Mutating a two-helix minibinder against a Hymenobacter STAS/SEC14 domain-containing protein

Target, possibly one domain of the full protein: MQPHYLSAPGSPNYCQLLYDTDRQWLRVTWQGFVGPEQAREGALAGLQMLQQLHCAYLLNDNSRLEGPWFDSLFWLSHEWGPAAAQAGLRFVAHVAQAQTLVTAYTPTPAHQIFKQFEIQIFDESAEAVEWLSTCQAQEQ

Starting binder, 63 residues: MTSSEYYELIKEQNRPELERLKAEYLAEGDPARAAARAKIILEFIARLVRELEEAEEEERRRR

Predicted starting complex, target first:
Amino acid sequence: MQPHYLSAPGSPNYCQLLYDTDRQWLRVTWQGFVGPEQAREGALAGLQMLQQLHCAYLLNDNSRLEGPWFDSLFWLSHEWGPAAAQAGLRFVAHVAQAQTLVTAYTPTPAHQIFKQFEIQIFDESAEAVEWLSTCQAQEQ
Amino acid sequence: MTSSEYYELIKEQNRPELERLKAEYLAEGDPARAAARAKIILEFIARLVRELEEAEEEERRRR
């Protein structure tokens, strides 16, 4: 499958959505400054792909995201999370913004926000990839 | 009151505190301290999620 890009003035390709056919998961990659409306647009595009593919695995990569991303979390927990779980999403690997060392804190609050699926937070994409691969192997 | 009405009320009541916490996070230059501030924000949002759940549960009980 080919990647799908979302762009806005001053924020080219702020969100890339790709179904990785080799790994059989959805990868969503963010970069640059992403406002609340752009975050909503990208999240809804991702939800549409989850609904079409019935994909259980998501890698959400914020490593190149700049600025705060918290504006959308309450909305995501209320609207996006339940819909994604209903589409079949079960595992989310979240790669933190490059300047945040999320391994210095536990992911427990994230589990309290998104109770509909398993979510884990990583410093690097390689760790997220390894974890999702382990989840897939154990589900077999 | 509907789930969406509770959601909007809780969001508006807590907007000033969320903006303050975000500003403190943005001002933090040390990665470990920024991670700690991010955790505080996540805990705050988790409390909002719980508040919404409790309001929805109380509404169901009163019916």
């Amino acid at each position: 499958m080919q990647p799908h890009y979302l762009s806005a003035p001053g924020s080219p390709n702020y969100c890339q959505l790709l179904y990785d056919t080799d790994r059989q998961w959805l990868r969503v990659t963010w970069q640059g400054f992403v406002g609340p409306e752009q975050a909503r647009e990208g999240a809804l595009a991702g939800l549409q792909m989850l609904q079409q593919l019935h994909c259980a695995y998501l890698l959400n990569d914020n490593s190149r995201l700049e600025g705060p991303w918290f504006d959308s979390l309450f909305w995501l927990s209320h609207e996006w999370g339940p819909a994604a779980a209903q589409a079949g999403l079960r595992f989310v690997a979240h790669v933190a913004q490059a300047q945040t060392l999320v391994t210095a804190y536990t992911p427990t609050p994230a589990h309290q926000i998104f109770k509909q699926f398993e979510i884990q937070i990583f410093d690097e994409s390689a760790e997220a990839v390894e974890w999702l691969s382990t989840c897939q192997a154990q589900e077999q | 009151m509907t789930s969406s009405e509770y959601y909007e009320l809780i969001k508006e009541q807590n907007r000033p505190e969320l903006e303050r916490l975000k500003a403190e996070y943005l001002a933090e230059g040390d990665p470990a301290r920024a991670a700690a501030r991010a955790k505080i924000i996540l805990e705050f949002i988790a409390r909002l999620v719980r508040e919404l759940e409790e309001a929805e549960e109380e509404e169901r009980r009163r019916r």

The site spans target residues Pro68 to Glu79 and Leu101 to Lys115. It mixes hydrophobic side chains, including Phe70, Phe74 and Ile113, with charged ones such as Asp71 and Lys115. All structures and binding outcomes here are computed, not measured. Each trial mutates the working design, meaning the best binder so far.

Q: Leu42 rests against target Trp69, Phe70, Tyr105 and Pro109, and Val49 against Phe74 and Ile113. How does L42V+V49S change predicted binding?

A: It erodes it badly, leaving no reliable placement for the binder. Both side chains shrink, probably leaving hydrophobic target surface uncovered.

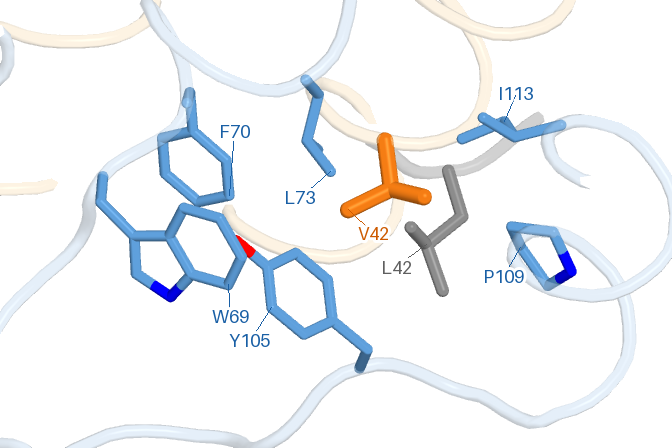
L42V near target Trp69, Phe70 and Tyr105, with the old side chain gray, the new orange and target residues blue. Only one of the repeated predictions is pictured each time, with dashes for its possible hydrogen bonds; the text goes by what most predictions agree on, which may be fewer bonds.

Q: Leu26 touches target Pro68, Pro31 grazes Leu101, and Leu52 meets Phe74 and His78. Is predicted binding worse or better with L26F+P31I+L52I?

A: Far worse. Phe26 keeps target Pro68, but Ile31 has no stable partner and Ile52 only brushes His78. Binder Ile10 also leaves Phe74, so poorer coverage of that ring may outweigh contacts gained elsewhere.

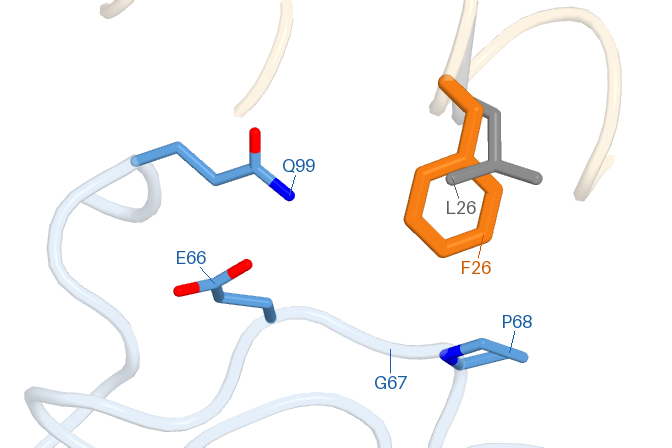
L26F beside target Gly67 and Pro68.

Q: Leu42 lies against target Trp69 and Phe70, and Leu52 against Phe74 and His78. What would you expect L42F+L52S to do to binding?

A: Probably weaken it greatly, as no convincing complex is predicted. The ring may crowd its slot, while serine offers little hydrophobic surface.

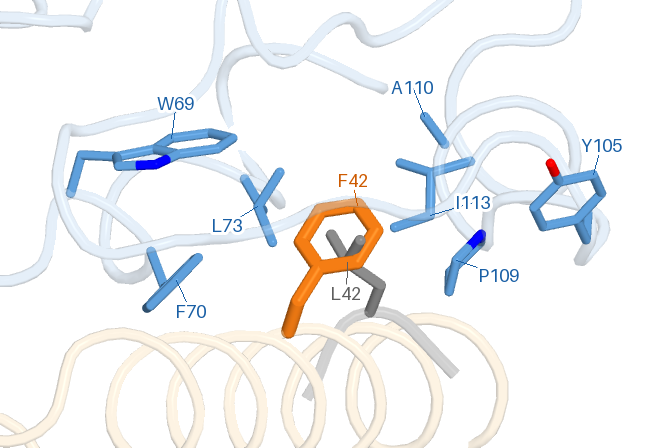
L42F among target Trp69, Phe70 and Tyr105.

Q: Glu19 sits near the target's like-charged Asp71, Leu48 contacts Phe74, and Arg50 skims Gln112. Does E19D+L48I+R50K tighten or loosen the modelled complex?

A: It loosens it greatly. Asp19 and Lys50 make no lasting contact. Ile48 retains target Phe74, but binder Ile10 and Val49 lose it, which may cost more than easing the repulsion saves.

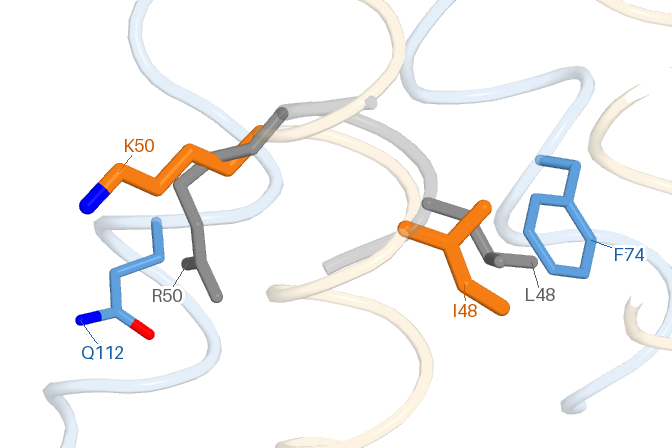
L48I+R50K with target Phe74 and Gln112.

Q: Lys11 lies along target Phe74, and Leu26 against Pro68. Would K11E+L26Y help or hurt the interaction?

A: Help, the prediction says, and this becomes the working design. Both positions keep their partners, while binder Ala35 gains target Thr100 and Leu42 gains Ala104. Aromatic rings often stack well on proline, but neither mutation can be credited alone.

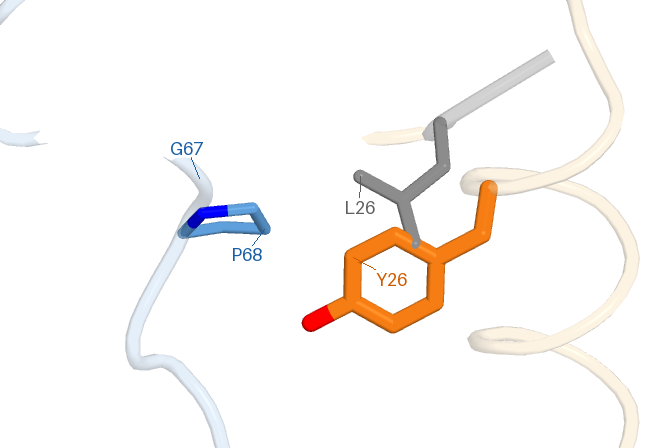
L26Y beside target Gly67 and Pro68.

Q: Ala46 touches target Gln112, and Leu48 touches Phe74. Would ordering A46F+L48M give me a better binder?

A: No, a worse one is predicted. Phe46 reaches target Pro109 and Ile113, and Met48 keeps Phe74, but binder Ile45 loses Ile113 and Lys39 loses Ala104. The added bulk may push the second helix outward.

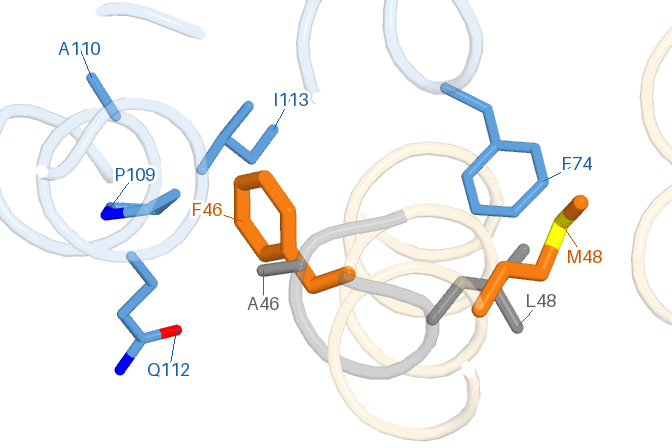
A46F+L48M with target Phe74, Pro109 and Ile113.

Q: Lys22 forms a salt bridge with target Asp71, and Glu53 another with Lys115. How does K22R+E53G change predicted binding?

A: It erodes it. Arg22 preserves its bridge and adds target Pro68, but Gly53 loses Lys115. The missing charge pair is a plausible cause, as is glycine's tendency to destabilize helices.

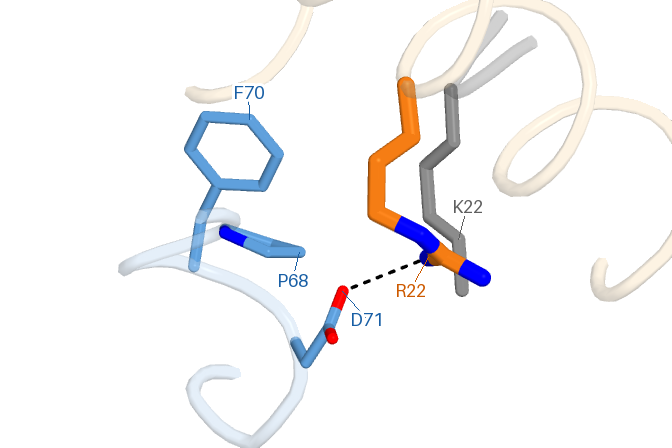
K22R with target Pro68, Phe70 and Asp71.

Q: Tyr25 contacts target Pro68 and Phe70, Lys39 hydrogen-bonds to the Thr106 backbone, and Leu42 meets Ala104, Tyr105 and Pro109. Is modelled binding worse or better with Y25D+K39N+L42F?

A: Far worse, with no dependable binding position. Placing a charge beside hydrophobic residues, shortening a hydrogen-bond donor and enlarging residue 42 could each contribute.

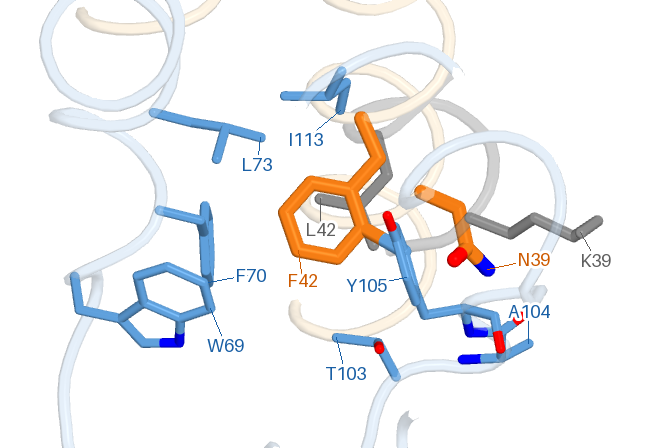
K39N+L42F near target Phe70, Ala104 and Tyr105.

Q: Ala35, Ala46 and Val49 touch target Thr100, Gln112 and Phe74, respectively. What should A35T+A46H+V49W do to binding strength?

A: Weaken it sharply, by prediction. The binder adopts a different pose, with His46 hydrogen-bonding to target Glu37, Trp49 against Ala8 and Glu37, and Thr35 disengaged. The larger side chains probably fit the original site poorly.

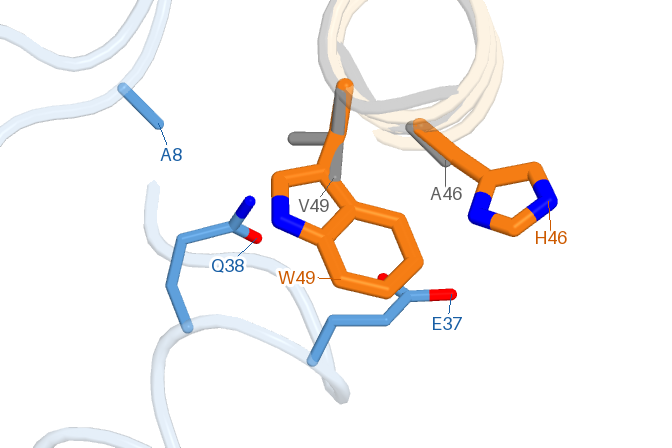
A46H+V49W with target Ala8, Glu37 and Gln38, the two binders superimposed.

Q: Tyr7 nestles against target Phe74, Trp75 and His78, Leu48 touches Phe74, and Glu53 pairs with Lys115. Does Y7N+L48W+E53W tighten or loosen the computed complex?

A: It loosens it drastically, and the binder's position becomes uncertain. An aromatic ring and a salt-bridging charge are removed together, and the tryptophans may add crowding.

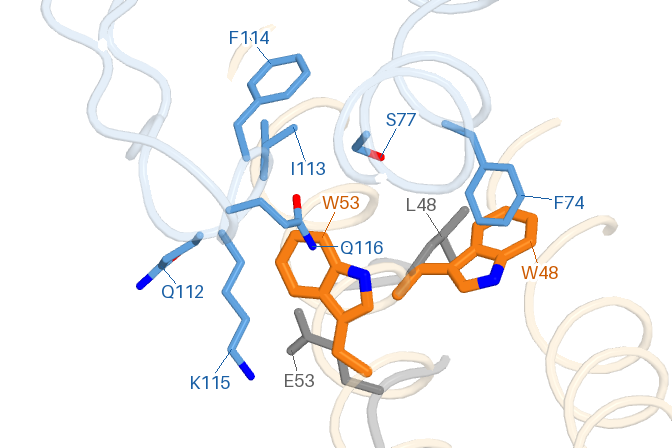
L48W+E53W near target Phe74 and Lys115.

Q: Ser3 grazes target His78, Lys22 pairs with Asp71, and Tyr26 covers Pro68. Would S3K+K22D+Y26M help or hurt?

A: Hurt severely, according to the model, which finds no trustworthy arrangement. Asp22 would face target Asp71, plausibly turning attraction into repulsion.

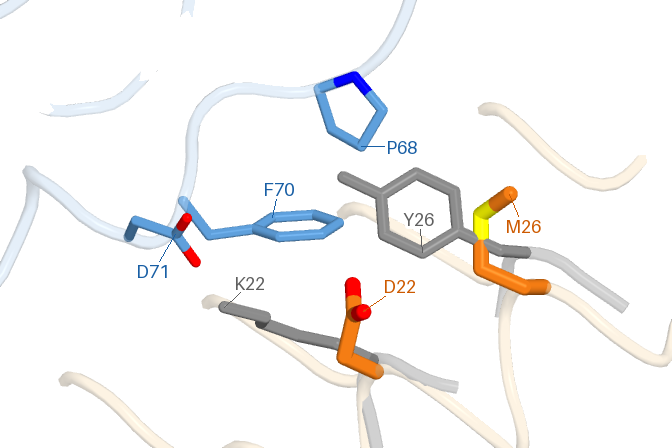
K22D+Y26M overlaid on the working design's pose, near target Pro68, Phe70 and Asp71.

Q: Tyr26 meets target Pro68, Ala46 meets Gln112, and Leu52 spans Phe74 and His78. Would Y26I+A46H+L52V be a better binder to order?

A: No, it is predicted to be far worse. Ile26 keeps target Pro68 and His46 adds Ile113, but Val52 no longer reaches His78. Binder Ala35 and Lys39 also lose contacts, suggesting a less well seated second helix.

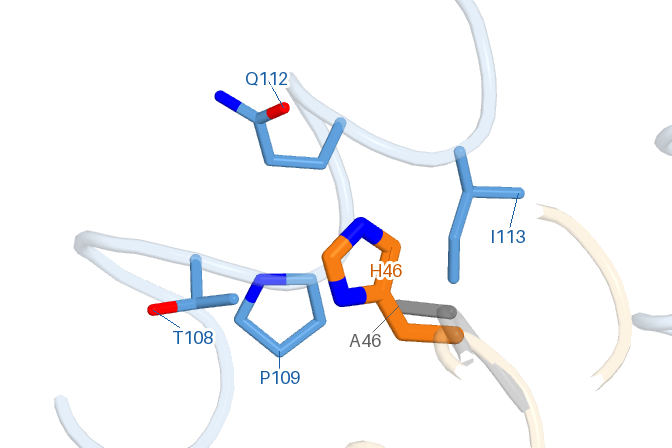
A46H beside target Gln112 and Ile113.

Q: Ser3 brushes target His78, Lys22 touches Phe70 and bridges to Asp71, and Ala38 skims Phe70, Leu101 and Ala104. How does S3T+K22V+A38V change computed binding?

A: It erodes it. Thr3 stays peripheral and Val38 sits more firmly on target Phe70 and Ala104. Val22 keeps Phe70 but cannot form the salt bridge, a likely source of the loss.

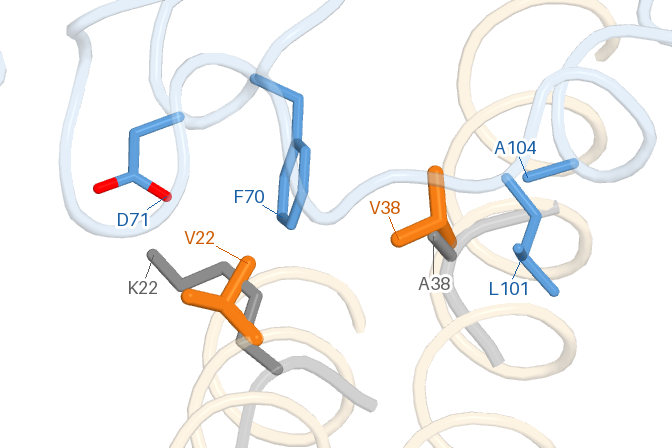
K22V+A38V with target Phe70, Asp71 and Ala104.

Q: Tyr7 contacts target Phe74, Trp75 and His78, Lys39 meets Ala104 and the Thr106 backbone, and Glu53 pairs with Lys115. Is predicted binding worse or better with Y7V+K39R+E53Y?

A: Far worse. Arg39 keeps both partners and adds target Pro109, but Val7 retains only His78 and Tyr53 finds no steady partner. The lost aromatic packing and salt bridge probably dominate.

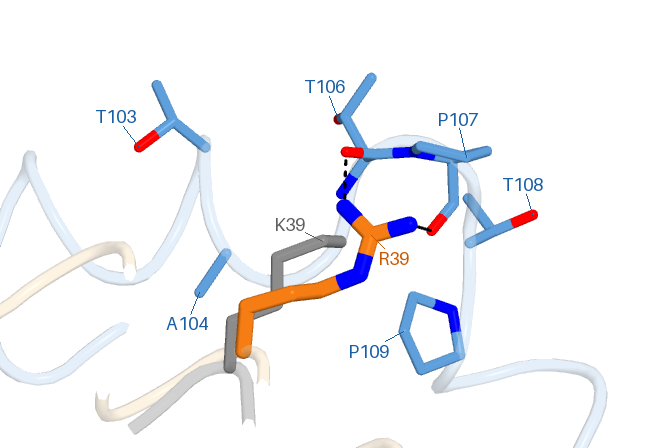
K39R near target Ala104, Thr106 and Pro109.

Q: Tyr7 and Ile10 share target Phe74, while Leu42 touches Ala104, Tyr105 and Pro109. What would you expect Y7M+I10M+L42A to do to binding?

A: Probably weaken it greatly, since the prediction yields no settled complex. Alanine may leave a cavity, and flexible methionines may cover the target's aromatic rings less well.

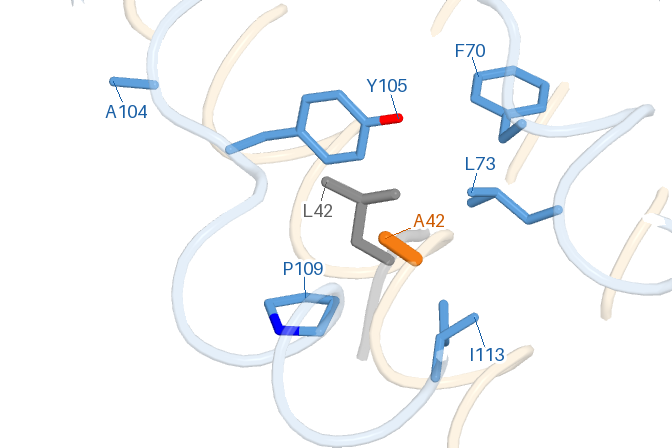
L42A near target Ala104, Tyr105 and Pro109.

Q: Ile45 sits among target Phe70, Leu73, Phe74 and Ile113, Leu48 touches Phe74, and Glu56 grazes His78. Does I45V+L48Y+E56K tighten or loosen the modelled complex?

A: It loosens it greatly, and the binder cannot be placed with confidence. Trimming one central side chain while enlarging its neighbour may spoil the fit around target Phe74.

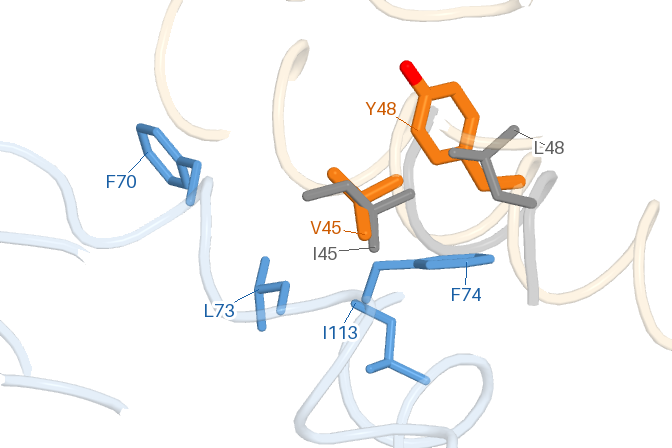
I45V+L48Y with target Leu73, Phe74 and Ile113.

Q: Glu11 lies against target Phe74, and Ile41 against Phe70. Would E11I+I41W help or hurt the predicted interaction?

A: Hurt, by a wide margin. Ile11 keeps target Phe74 and Trp41 adds Pro68, but the pose shifts and binder Lys22 and Tyr25 lose Phe70. The tryptophan may be displacing them.

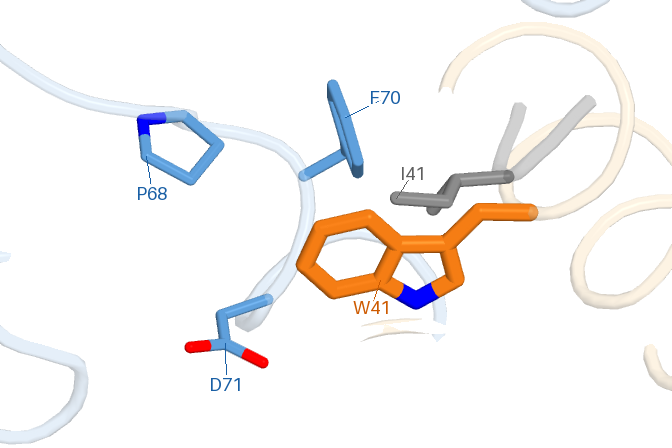
I41W beside target Pro68, Phe70 and Asp71.

Q: Ser4 lightly touches target His78 and Glu79, while binder Tyr6 and Leu18 make no consistent contact. Would ordering S4D+Y6L+L18F give me a better binder?

A: Yes, a better one is predicted, and it becomes the working design. Asp4 hydrogen-bonds to target His78, though close to like-charged Glu79. Phe18 reaches target Phe70 and Asp71, while Leu6 stays off the interface. The new contacts may explain the gain, along with binder Glu19 no longer lying near Asp71, but no mutation is tested alone.

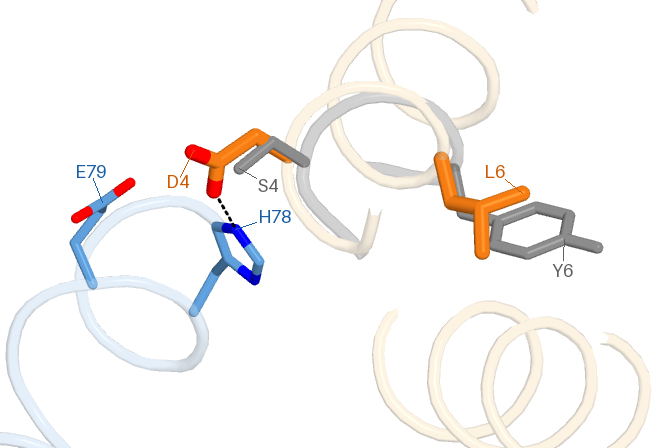
S4D+Y6L with target His78 and Glu79.

The best design overall carries S4D+Y6L+K11E+L18F+L26Y and is predicted to bind far better than the start: MTSDELYELIEEQNRPEFERLKAEYYAEGDPARAAARAKIILEFIARLVRELEEAEEEERRRR

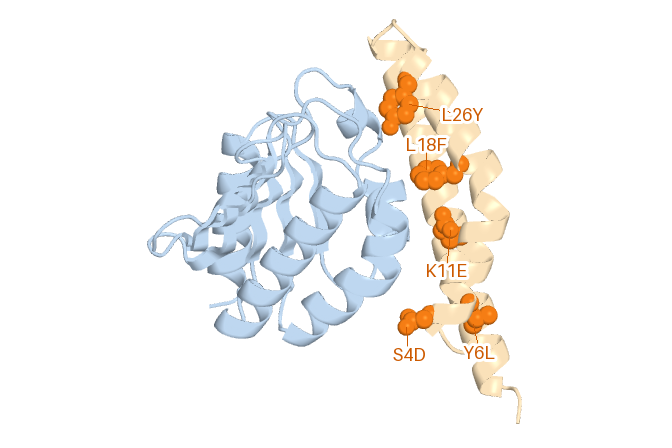
The final complex, target pale blue and binder pale orange, with side chains that differ from the start as orange spheres.

For this target, the predictions favor a closely fitted hydrophobic face. Binder Tyr7, Ile10, Ile45, Leu48, Val49 and Leu52 surround target Phe74, with an aromatic ring at position 7 and medium-sized aliphatic side chains at the rest. Binder Phe18, Tyr25 and Ile41 cover target Phe70, and Tyr26 covers Pro68. Leucine appears to suit position 42, by target Trp69 and Pro109, since every variant replacing it lacks a reliable pose.

At the edges, the predictions favor complementary polar groups: a positive residue 22 for target Asp71, a negative residue 53 for Lys115, and possibly a hydrogen-bond partner at 4 for His78. They argue against removing those salt bridges, reshaping the central aliphatic residues, or adding bulky rings at binder positions 41, 42, 46, 48 and 49. Because the mutations always come in groups, each single-position preference remains an inference.